Designing a nanobody against the J domain of DnaJ

The binder covers a mostly helical surface on the J domain of the chaperone DnaJ from Gluconacetobacter diazotrophicus. Lysines and arginines lie among exposed tyrosines, with a methionine, a loop histidine and an aspartate further along.

The target sequence is: DYYAVLEVTRDANGDELKKAYRRLAMQYHPDRNPGDASAEARFKEINEAYDILKDEQKRAAYDRFG

The starting nanobody, of 121 residues, is: DVQLVESGGGLVQPGGSLRLSCAASGFIFDVYNMGWFRQAPGKEREFIGAIDPDEGRTYYEVSEKGRFTISRDNSKNTLYLQMNSLRPEDTAVYYCAAGLDDPRGGRWDYWGQGTLVTVSS

Modelled complex:
Amino acid sequence: DYYAVLEVTRDANGDELKKAYRRLAMQYHPDRNPGDASAEARFKEINEAYDILKDEQKRAAYDRFG
Amino acid sequence: DVQLVESGGGLVQPGGSLRLSCAASGFIFDVYNMGWFRQAPGKEREFIGAIDPDEGRTYYEVSEKGRFTISRDNSKNTLYLQMNSLRPEDTAVYYCAAGLDDPRGGRWDYWGQGTLVTVSS
Repeated sequence: DYYAVLEVTRDANGDELKKAYRRLAMQYHPDRNPGDASAEARFKEINEAYDILKDEQKRAAYDRFG
Repeated sequence: DVQLVESGGGLVQPGGSLRLSCAASGFIFDVYNMGWFRQAPGKEREFIGAIDPDEGRTYYEVSEKGRFTISRDNSKNTLYLQMNSLRPEDTAVYYCAAGLDDPRGGRWDYWGQGTLVTVSS
């Protein structure tokens, strides 16, 4: 669930999504977690979630089909 | 693969203008602070300024005296530096950078390889 990945509720607006992404990205960035496979995996997950949820059309499709 | 590629450098006469571009790929450009730095021969790299991802709020090193303007186009994943009233002391390699931290003293995560600007008559 992309909302759970970003630690936001399903009614999060664009600003809330961006703030959540930036917080998590700072925490799990590869440059700040060298050699940490768990952080790398988490960073990829938050990027995927944000790429979908930041785009209103992709978000609407995700909300419908999942 | 993250890439920041600067372009637009070259030889320019004193008093002239140049517009530098930084093309970005491989990361989510519209959530990063973007910044410009320069390094003159024999000197340490110095911060020129930065621009935040949404509201276009800019931060400039105080000594720039308004000659430089930073802008970004999130739809093109591109950062710009407009330099006016150029002087020989502006001769340097100019670098773009991207970071999530506060632009003034925070960490910069990605760096370009630089573009040379030479100001000489």

Every structure and outcome here reflects a computed view of the interface, not a laboratory measurement. Numbering is sequential along each chain, without an antibody scheme. Each variant is built on and compared with the template, the best design so far. Substitutions are always in the binder.

1. Is Val31Ile/Leu100Met predicted to bind better or worse than the starting template? Val31 in CDR1 rests against target Lys18, Tyr21 and Tyr50, Leu100 in CDR3 against target Ala25 and Met26, and both make backbone hydrogen bonds to target Arg22. Worse; predicted binding drops. No reliable placement emerges, so contacts cannot explain the loss.

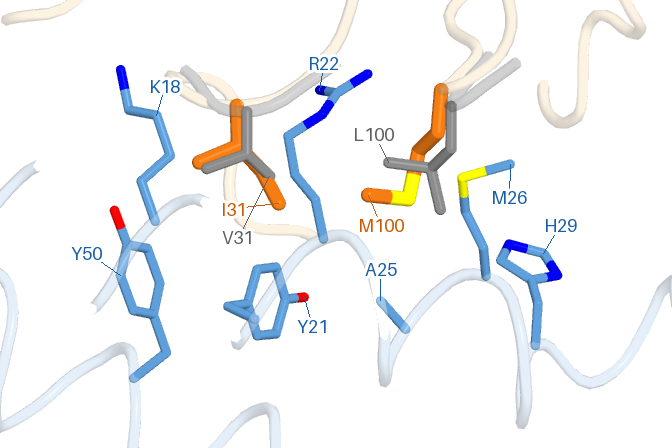
Val31Ile/Leu100Met, with old side chains in gray, new ones in orange and target residues, including Tyr21, Arg22 and Met26, in blue. Here and below, any dashes link polar atoms that lie close in one sampled model; the text goes by what most predictions agree on, which may be fewer bonds.

2. What is the verdict on Ile28Gln/Pro53Asp, where Ile28 lies against target Tyr21 and Tyr50, and Pro53 in CDR2 grazes target Arg22? Favorable: predicted binding is stronger, and this becomes the template. Gln28 keeps both tyrosine contacts and hydrogen bonds to target Lys54, while Asp53 forms salt bridges with target Lys18 and Arg22. Binder Asp30 also gains hydrogen bonds. Either substitution may help by giving these basic residues a partner.

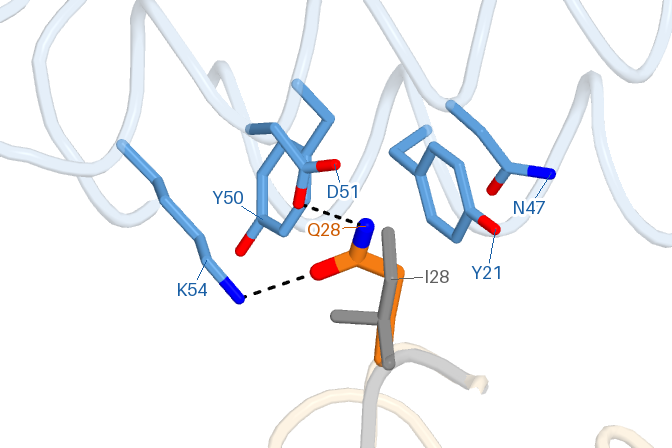
Ile28Gln beside target Tyr21, Tyr50 and Lys54.

3. Is Asp101Glu/Asp109Trp an upgrade or a downgrade? Both aspartates pair with target Arg32, and Asp109 also touches target His29 and sits near the like-charged target Asp31. A predicted downgrade. Glu101 keeps its salt bridge, while Trp109 gives one up and lies against target Met26 and His29. That loss, with a broken bridge between binder Asp54 and target Lys18, may outweigh a new one between binder Arg107 and target Asp31.

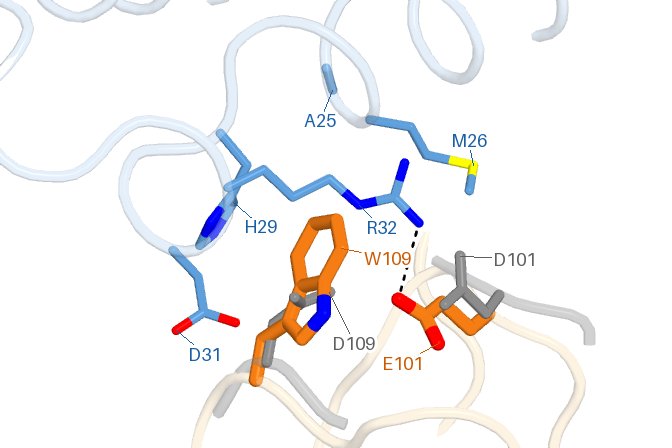
Asp101Glu/Asp109Trp beside target Met26, His29, Asp31 and Arg32.

4. Is Gln28Met/Asp109Leu expected to bind more tightly or more loosely, given that Gln28 bonds to target Lys54 and Asp109 pairs with target Arg32? More loosely, by prediction. The binder's position is uncertain, but neither hydrophobic replacement can make those polar interactions, which may matter.

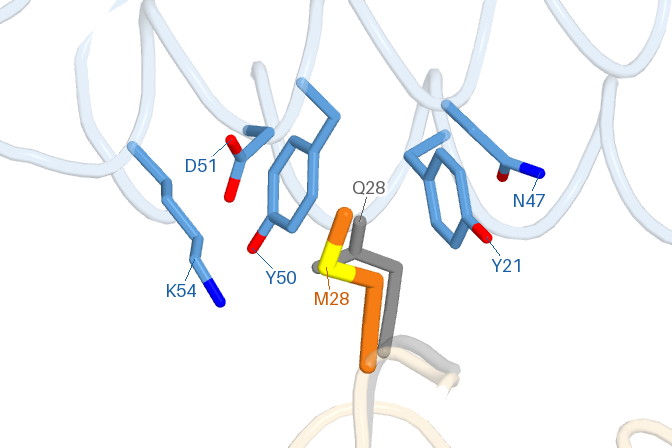
Gln28Met beside target Tyr21, Tyr50 and Lys54.

5. Should Val31Phe/Asp54Glu be avoided? Val31 nestles against target Tyr21, Arg22 and Tyr50, and Asp54 pairs with target Lys18. Yes, predicted binding drops sharply. No dependable complex emerges. A phenyl ring may be too large for valine's place, though the longer acid could contribute.

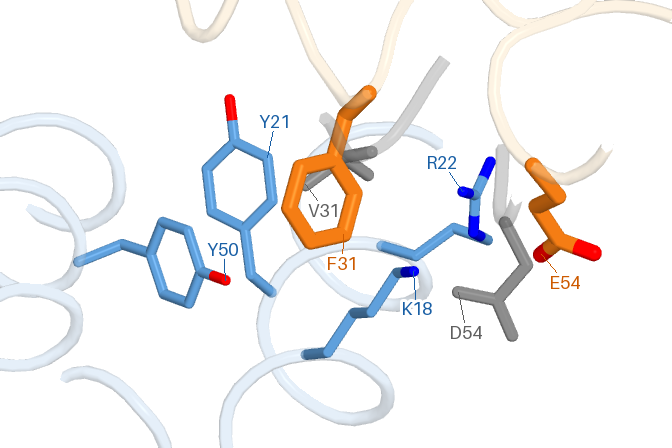
Val31Phe/Asp54Glu beside target Lys18, Tyr21, Arg22 and Tyr50.

6. Is Asp30Leu/Val31Gln expected to bind better or worse? Asp30 bonds to target Lys18, Tyr50 and Lys54, and Val31 sits against the target's tyrosines. Far worse, according to the prediction. The arrangement is unresolved, but removing a salt bridge while putting an amide into a hydrophobic contact is a plausible cause.

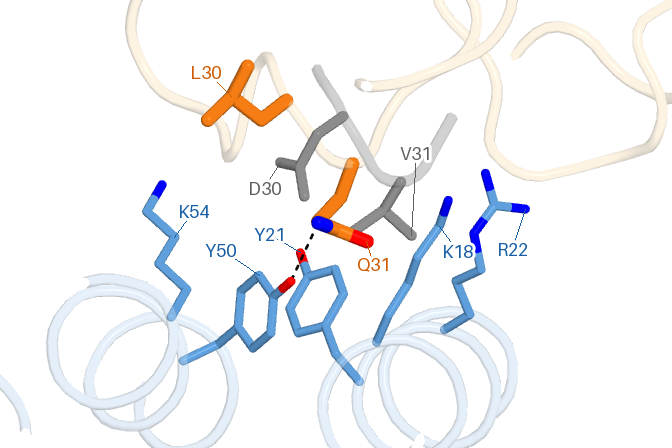
Asp30Leu/Val31Gln beside target Tyr21, Tyr50 and Lys54.

7. What is the verdict on Asp53Glu/Tyr110Trp, where Asp53 bridges target Lys18 and Arg22, and Tyr110 touches and hydrogen bonds to target His29? Unfavorable: weaker predicted binding. Both substitutions enlarge a side chain within its chemical class, but without a trustworthy structure the cause stays open.

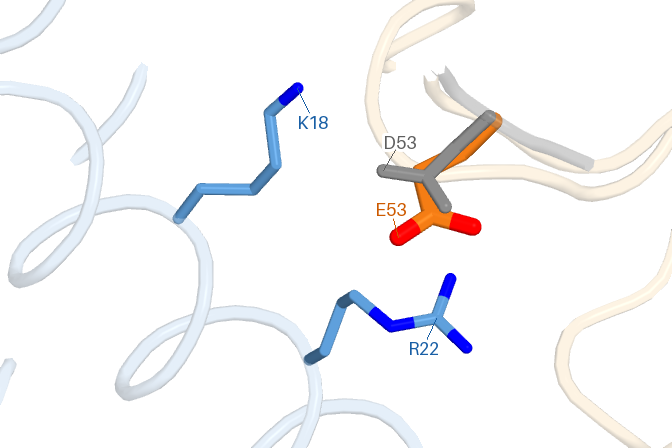
Asp53Glu beside target Lys18 and Arg22.

8. Is Asp30Ala/Val31Gln an upgrade or a downgrade, given Asp30's salt bridge to target Lys54 and Val31's contact with target Tyr21 and Tyr50? A large predicted downgrade, with no settled binding position. Alanine fares like leucine at position 30, which suggests that the lost aspartate, the shared glutamine or both are responsible.

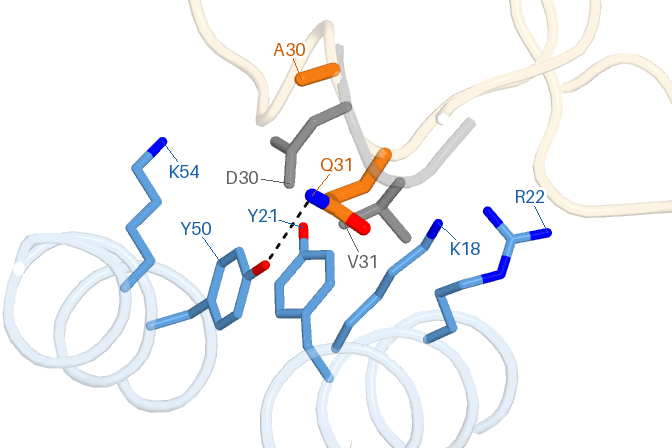
Asp30Ala/Val31Gln beside target Tyr21, Tyr50 and Lys54.

9. Is Val31Ile/Asp109Asn predicted to bind more tightly or more loosely? Val31 touches target Tyr21, Arg22 and Tyr50, while Asp109 pairs with target Arg32 near target Asp31. More loosely, as modelled. Ile31 keeps valine's contacts and adds target Lys18, and Asn109 trades the salt bridge for a hydrogen bond to target Asp31. The trade may be a poor one, or isoleucine may fit less comfortably.

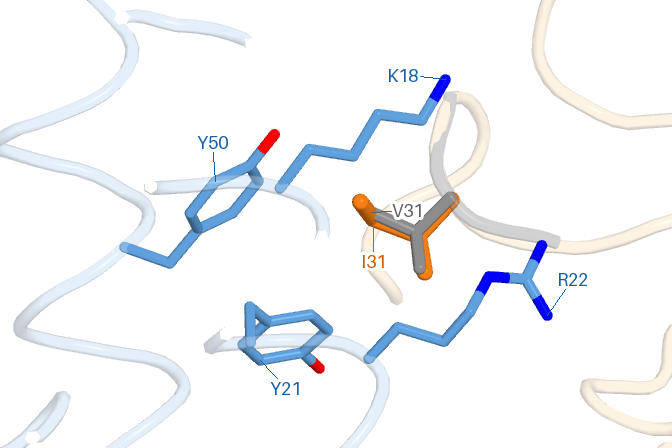
Val31Ile beside target Lys18, Tyr21, Arg22 and Tyr50.

10. Should Gln28Gly/Arg107Tyr be avoided? Gln28 contacts target Tyr21, Tyr50 and Lys54, while Arg107 bonds to the backbone of target Asp31 and leans on the like-charged target Arg32. As a pair, yes; predicted binding drops. The binder cannot be placed with confidence. Glycine removes the side chain that covers the tyrosines, a possible cause, though neither substitution is tested alone.

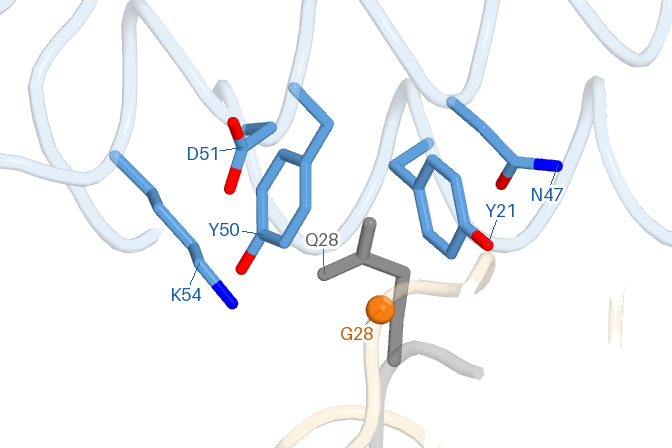
Gln28Gly beside target Tyr21, Tyr50 and Lys54.

11. Is Val31Ile/Asp53Pro predicted to bind better or worse, given that Val31 meets the target's tyrosines and Asp53 pairs with target Lys18 and Arg22? Worse; computed binding falls. Ile31 again adds contact with target Lys18, but Pro53 only brushes the two basic residues. Losing both salt bridges with little in return probably contributes.

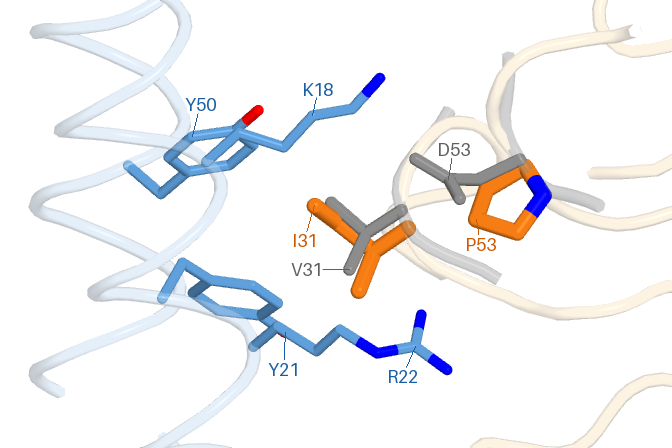
Val31Ile/Asp53Pro beside target Lys18, Tyr21, Arg22 and Tyr50.

12. What is the verdict on Gln28Glu/Asp109Arg, where Gln28 bonds to target Lys54 and Asp109 pairs with target Arg32? Strongly unfavorable: much weaker predicted binding. No credible placement emerges. Arg109 might repel target Arg32, and Glu28 might sit poorly near target Asp51.

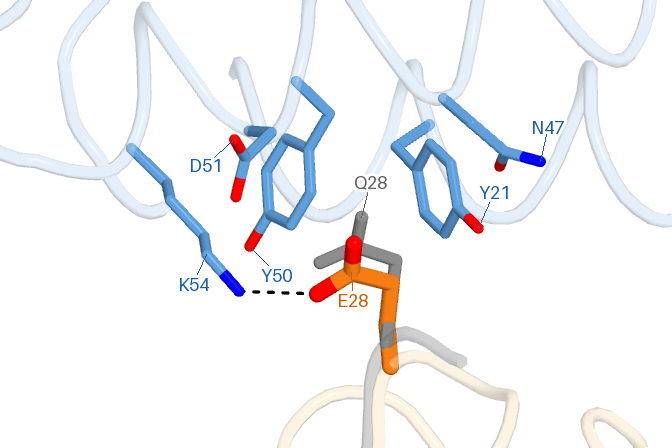
Gln28Glu beside target Tyr50, Asp51 and Lys54.

13. Is Asp109Ile/Tyr110Asp an upgrade or a downgrade? Both original residues touch target His29, and Asp109 also pairs with target Arg32. A steep predicted downgrade. The geometry is uncertain, but the pair removes a partner for that arginine and a ring against the histidine, which could loosen CDR3.

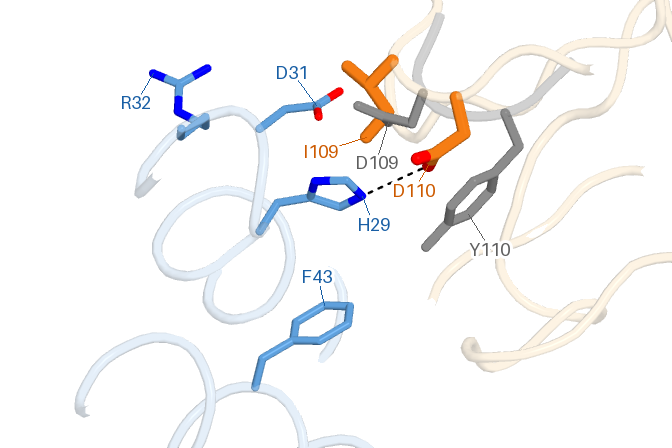
Asp109Ile/Tyr110Asp beside target His29, Asp31, Arg32 and Phe43.

14. Is Asp53Tyr/Arg107Tyr expected to bind more tightly or more loosely? Asp53 bridges target Lys18 and Arg22, and Arg107 contacts target Asp31 and Arg32. More tightly, by prediction, and this becomes the template. Tyr53 lies against target Lys18 and Arg22, while Tyr107 only skims target Asp31 and Arg32. Binder Asp54 also loses its salt bridge. Aromatic packing on long basic side chains, relief of repulsion between arginines, or both may outweigh the lost bonds.

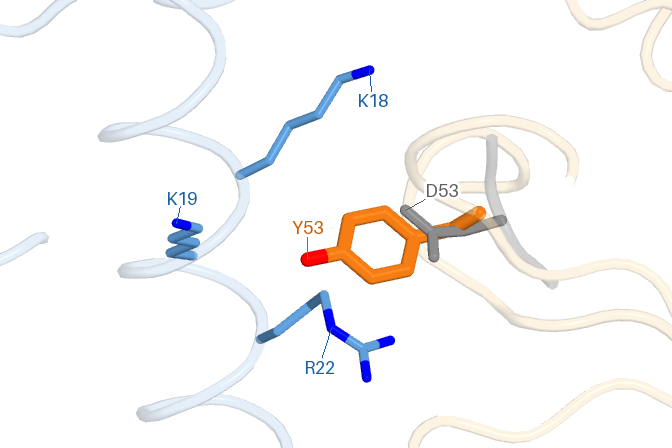
Asp53Tyr beside target Lys18, Lys19 and Arg22.

15. Should Gln28Phe/Tyr53Pro be avoided? In this template Gln28 hydrogen bonds to target Asp51 and Lys54, and Tyr53 covers target Lys18 and Arg22. Yes, predicted binding drops. Phe28 spreads over the target's tyrosines, Asn47, Asp51 and Lys54 without hydrogen bonding, and Pro53 hardly reaches target Arg22. Broader contact at position 28 apparently cannot offset the combined losses.

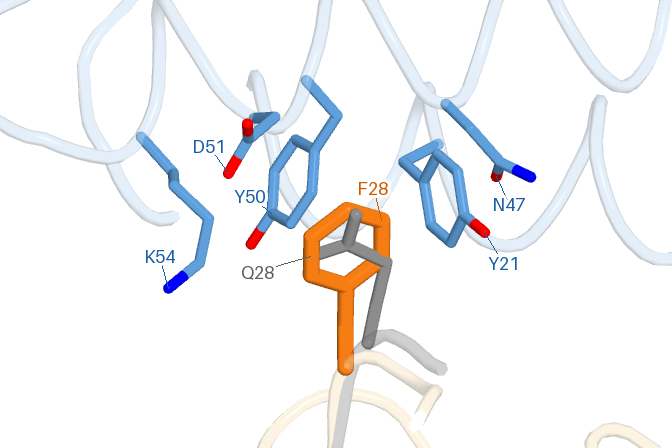
Gln28Phe beside target Tyr21, Asn47, Tyr50, Asp51 and Lys54.

16. Is Asp101Glu/Asp109Tyr expected to bind better or worse? Asp101 now only grazes target Met26 and Arg32, while Asp109 pairs with target Arg32 near target Asp31. Better; predicted binding improves, and this becomes the template. Glu101 touches target Met26 and forms a salt bridge with target Arg32. Tyr109 rests on target His29 and Asp31 and hydrogen bonds to that arginine, while binder Tyr107 gains a bond to target Asp31. The pair likely keeps the arginine engaged while removing repulsion between acids.

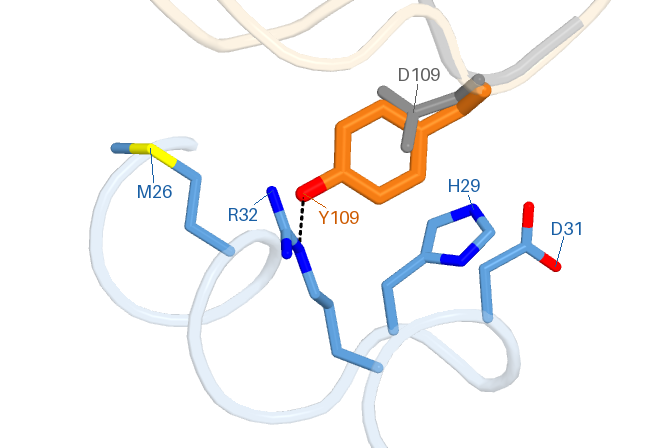
Asp109Tyr beside target Met26, His29, Asp31 and Arg32.

17. What is the verdict on Tyr53Pro/Tyr109Asp, where Tyr53 covers target Lys18 and Arg22, and Tyr109 contacts target His29, Asp31 and Arg32? Strongly unfavorable: far weaker predicted binding. Pro53 makes little contact, and Asp109 regains its salt bridge along with its closeness to target Asp31. Binder Tyr107 loses its hydrogen bond. At least one of the replaced tyrosines appears important.

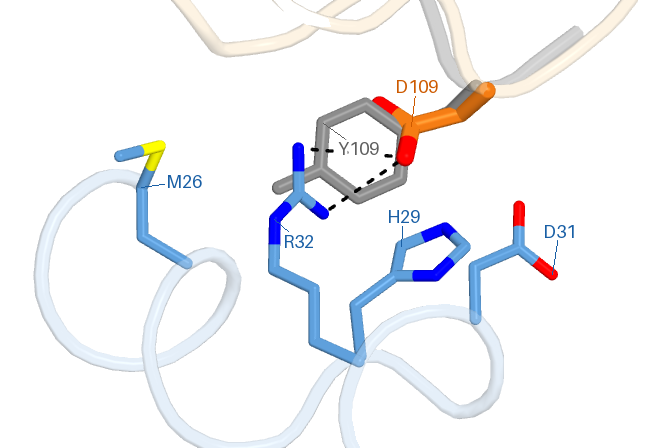
Tyr109Asp beside target Met26, His29, Asp31 and Arg32.

18. Is Val31Ile/Tyr32His an upgrade or a downgrade? Val31 sits against target Lys18, Tyr21, Arg22 and Tyr50, while binder Tyr32 lightly touches target Tyr21, Arg22, His29 and Phe43. A large predicted downgrade. Ile31 keeps valine's contacts and His32 just brushes target Arg22, but binder Asp30 loses its hold on target Tyr50 and Lys54. The substitutions may shift CDR1 enough to disengage their neighbor.

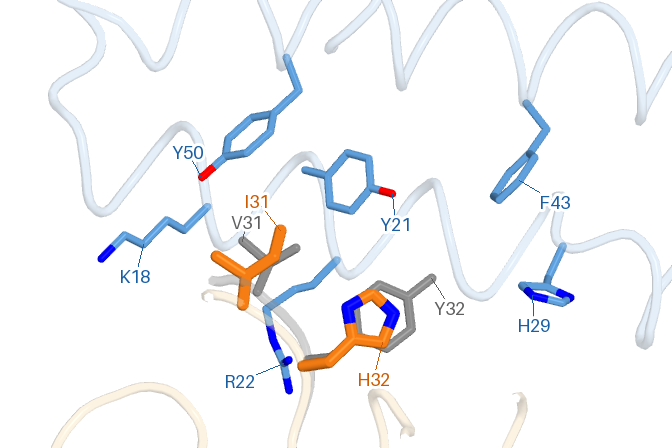
Val31Ile/Tyr32His beside target Tyr21, Arg22, His29, Phe43 and Tyr50.

The best design is variant 16, which carries Ile28Gln/Pro53Tyr/Asp101Glu/Arg107Tyr/Asp109Tyr. It is predicted to bind far better than the start, with moderate confidence in its modelled interface.

Its sequence is: DVQLVESGGGLVQPGGSLRLSCAASGFQFDVYNMGWFRQAPGKEREFIGAIDYDEGRTYYEVSEKGRFTISRDNSKNTLYLQMNSLRPEDTAVYYCAAGLEDPRGGYWYYWGQGTLVTVSS

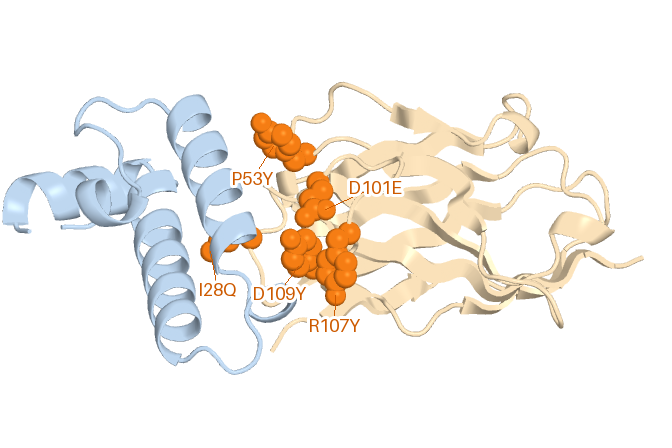
The final complex, with the target in pale blue, the binder in pale orange and side chains that differ from the start as orange spheres.

What does this target want from a binder? In CDR1, the predictions favor Gln28 and Asp30 as polar partners for target Lys54, with compact Val31 against target Tyr21 and Tyr50. At binder position 53, they favor a side chain that engages target Lys18 and Arg22, with tyrosine in the best design. In CDR3, they favor Leu100 on target Ala25 and Met26, Glu101 reaching target Arg32, and tyrosines at 107, 109 and 110 that combine packing with hydrogen bonds around target His29, Asp31 and Arg32.

The predictions disfavor variants that enlarge Val31, replace Gln28, Asp30 or Tyr110, restore Pro53, or put an aliphatic residue, tryptophan, asparagine or arginine at 109. Because every variant changes two residues, these preferences are firmer for the pairs than for any single substitution.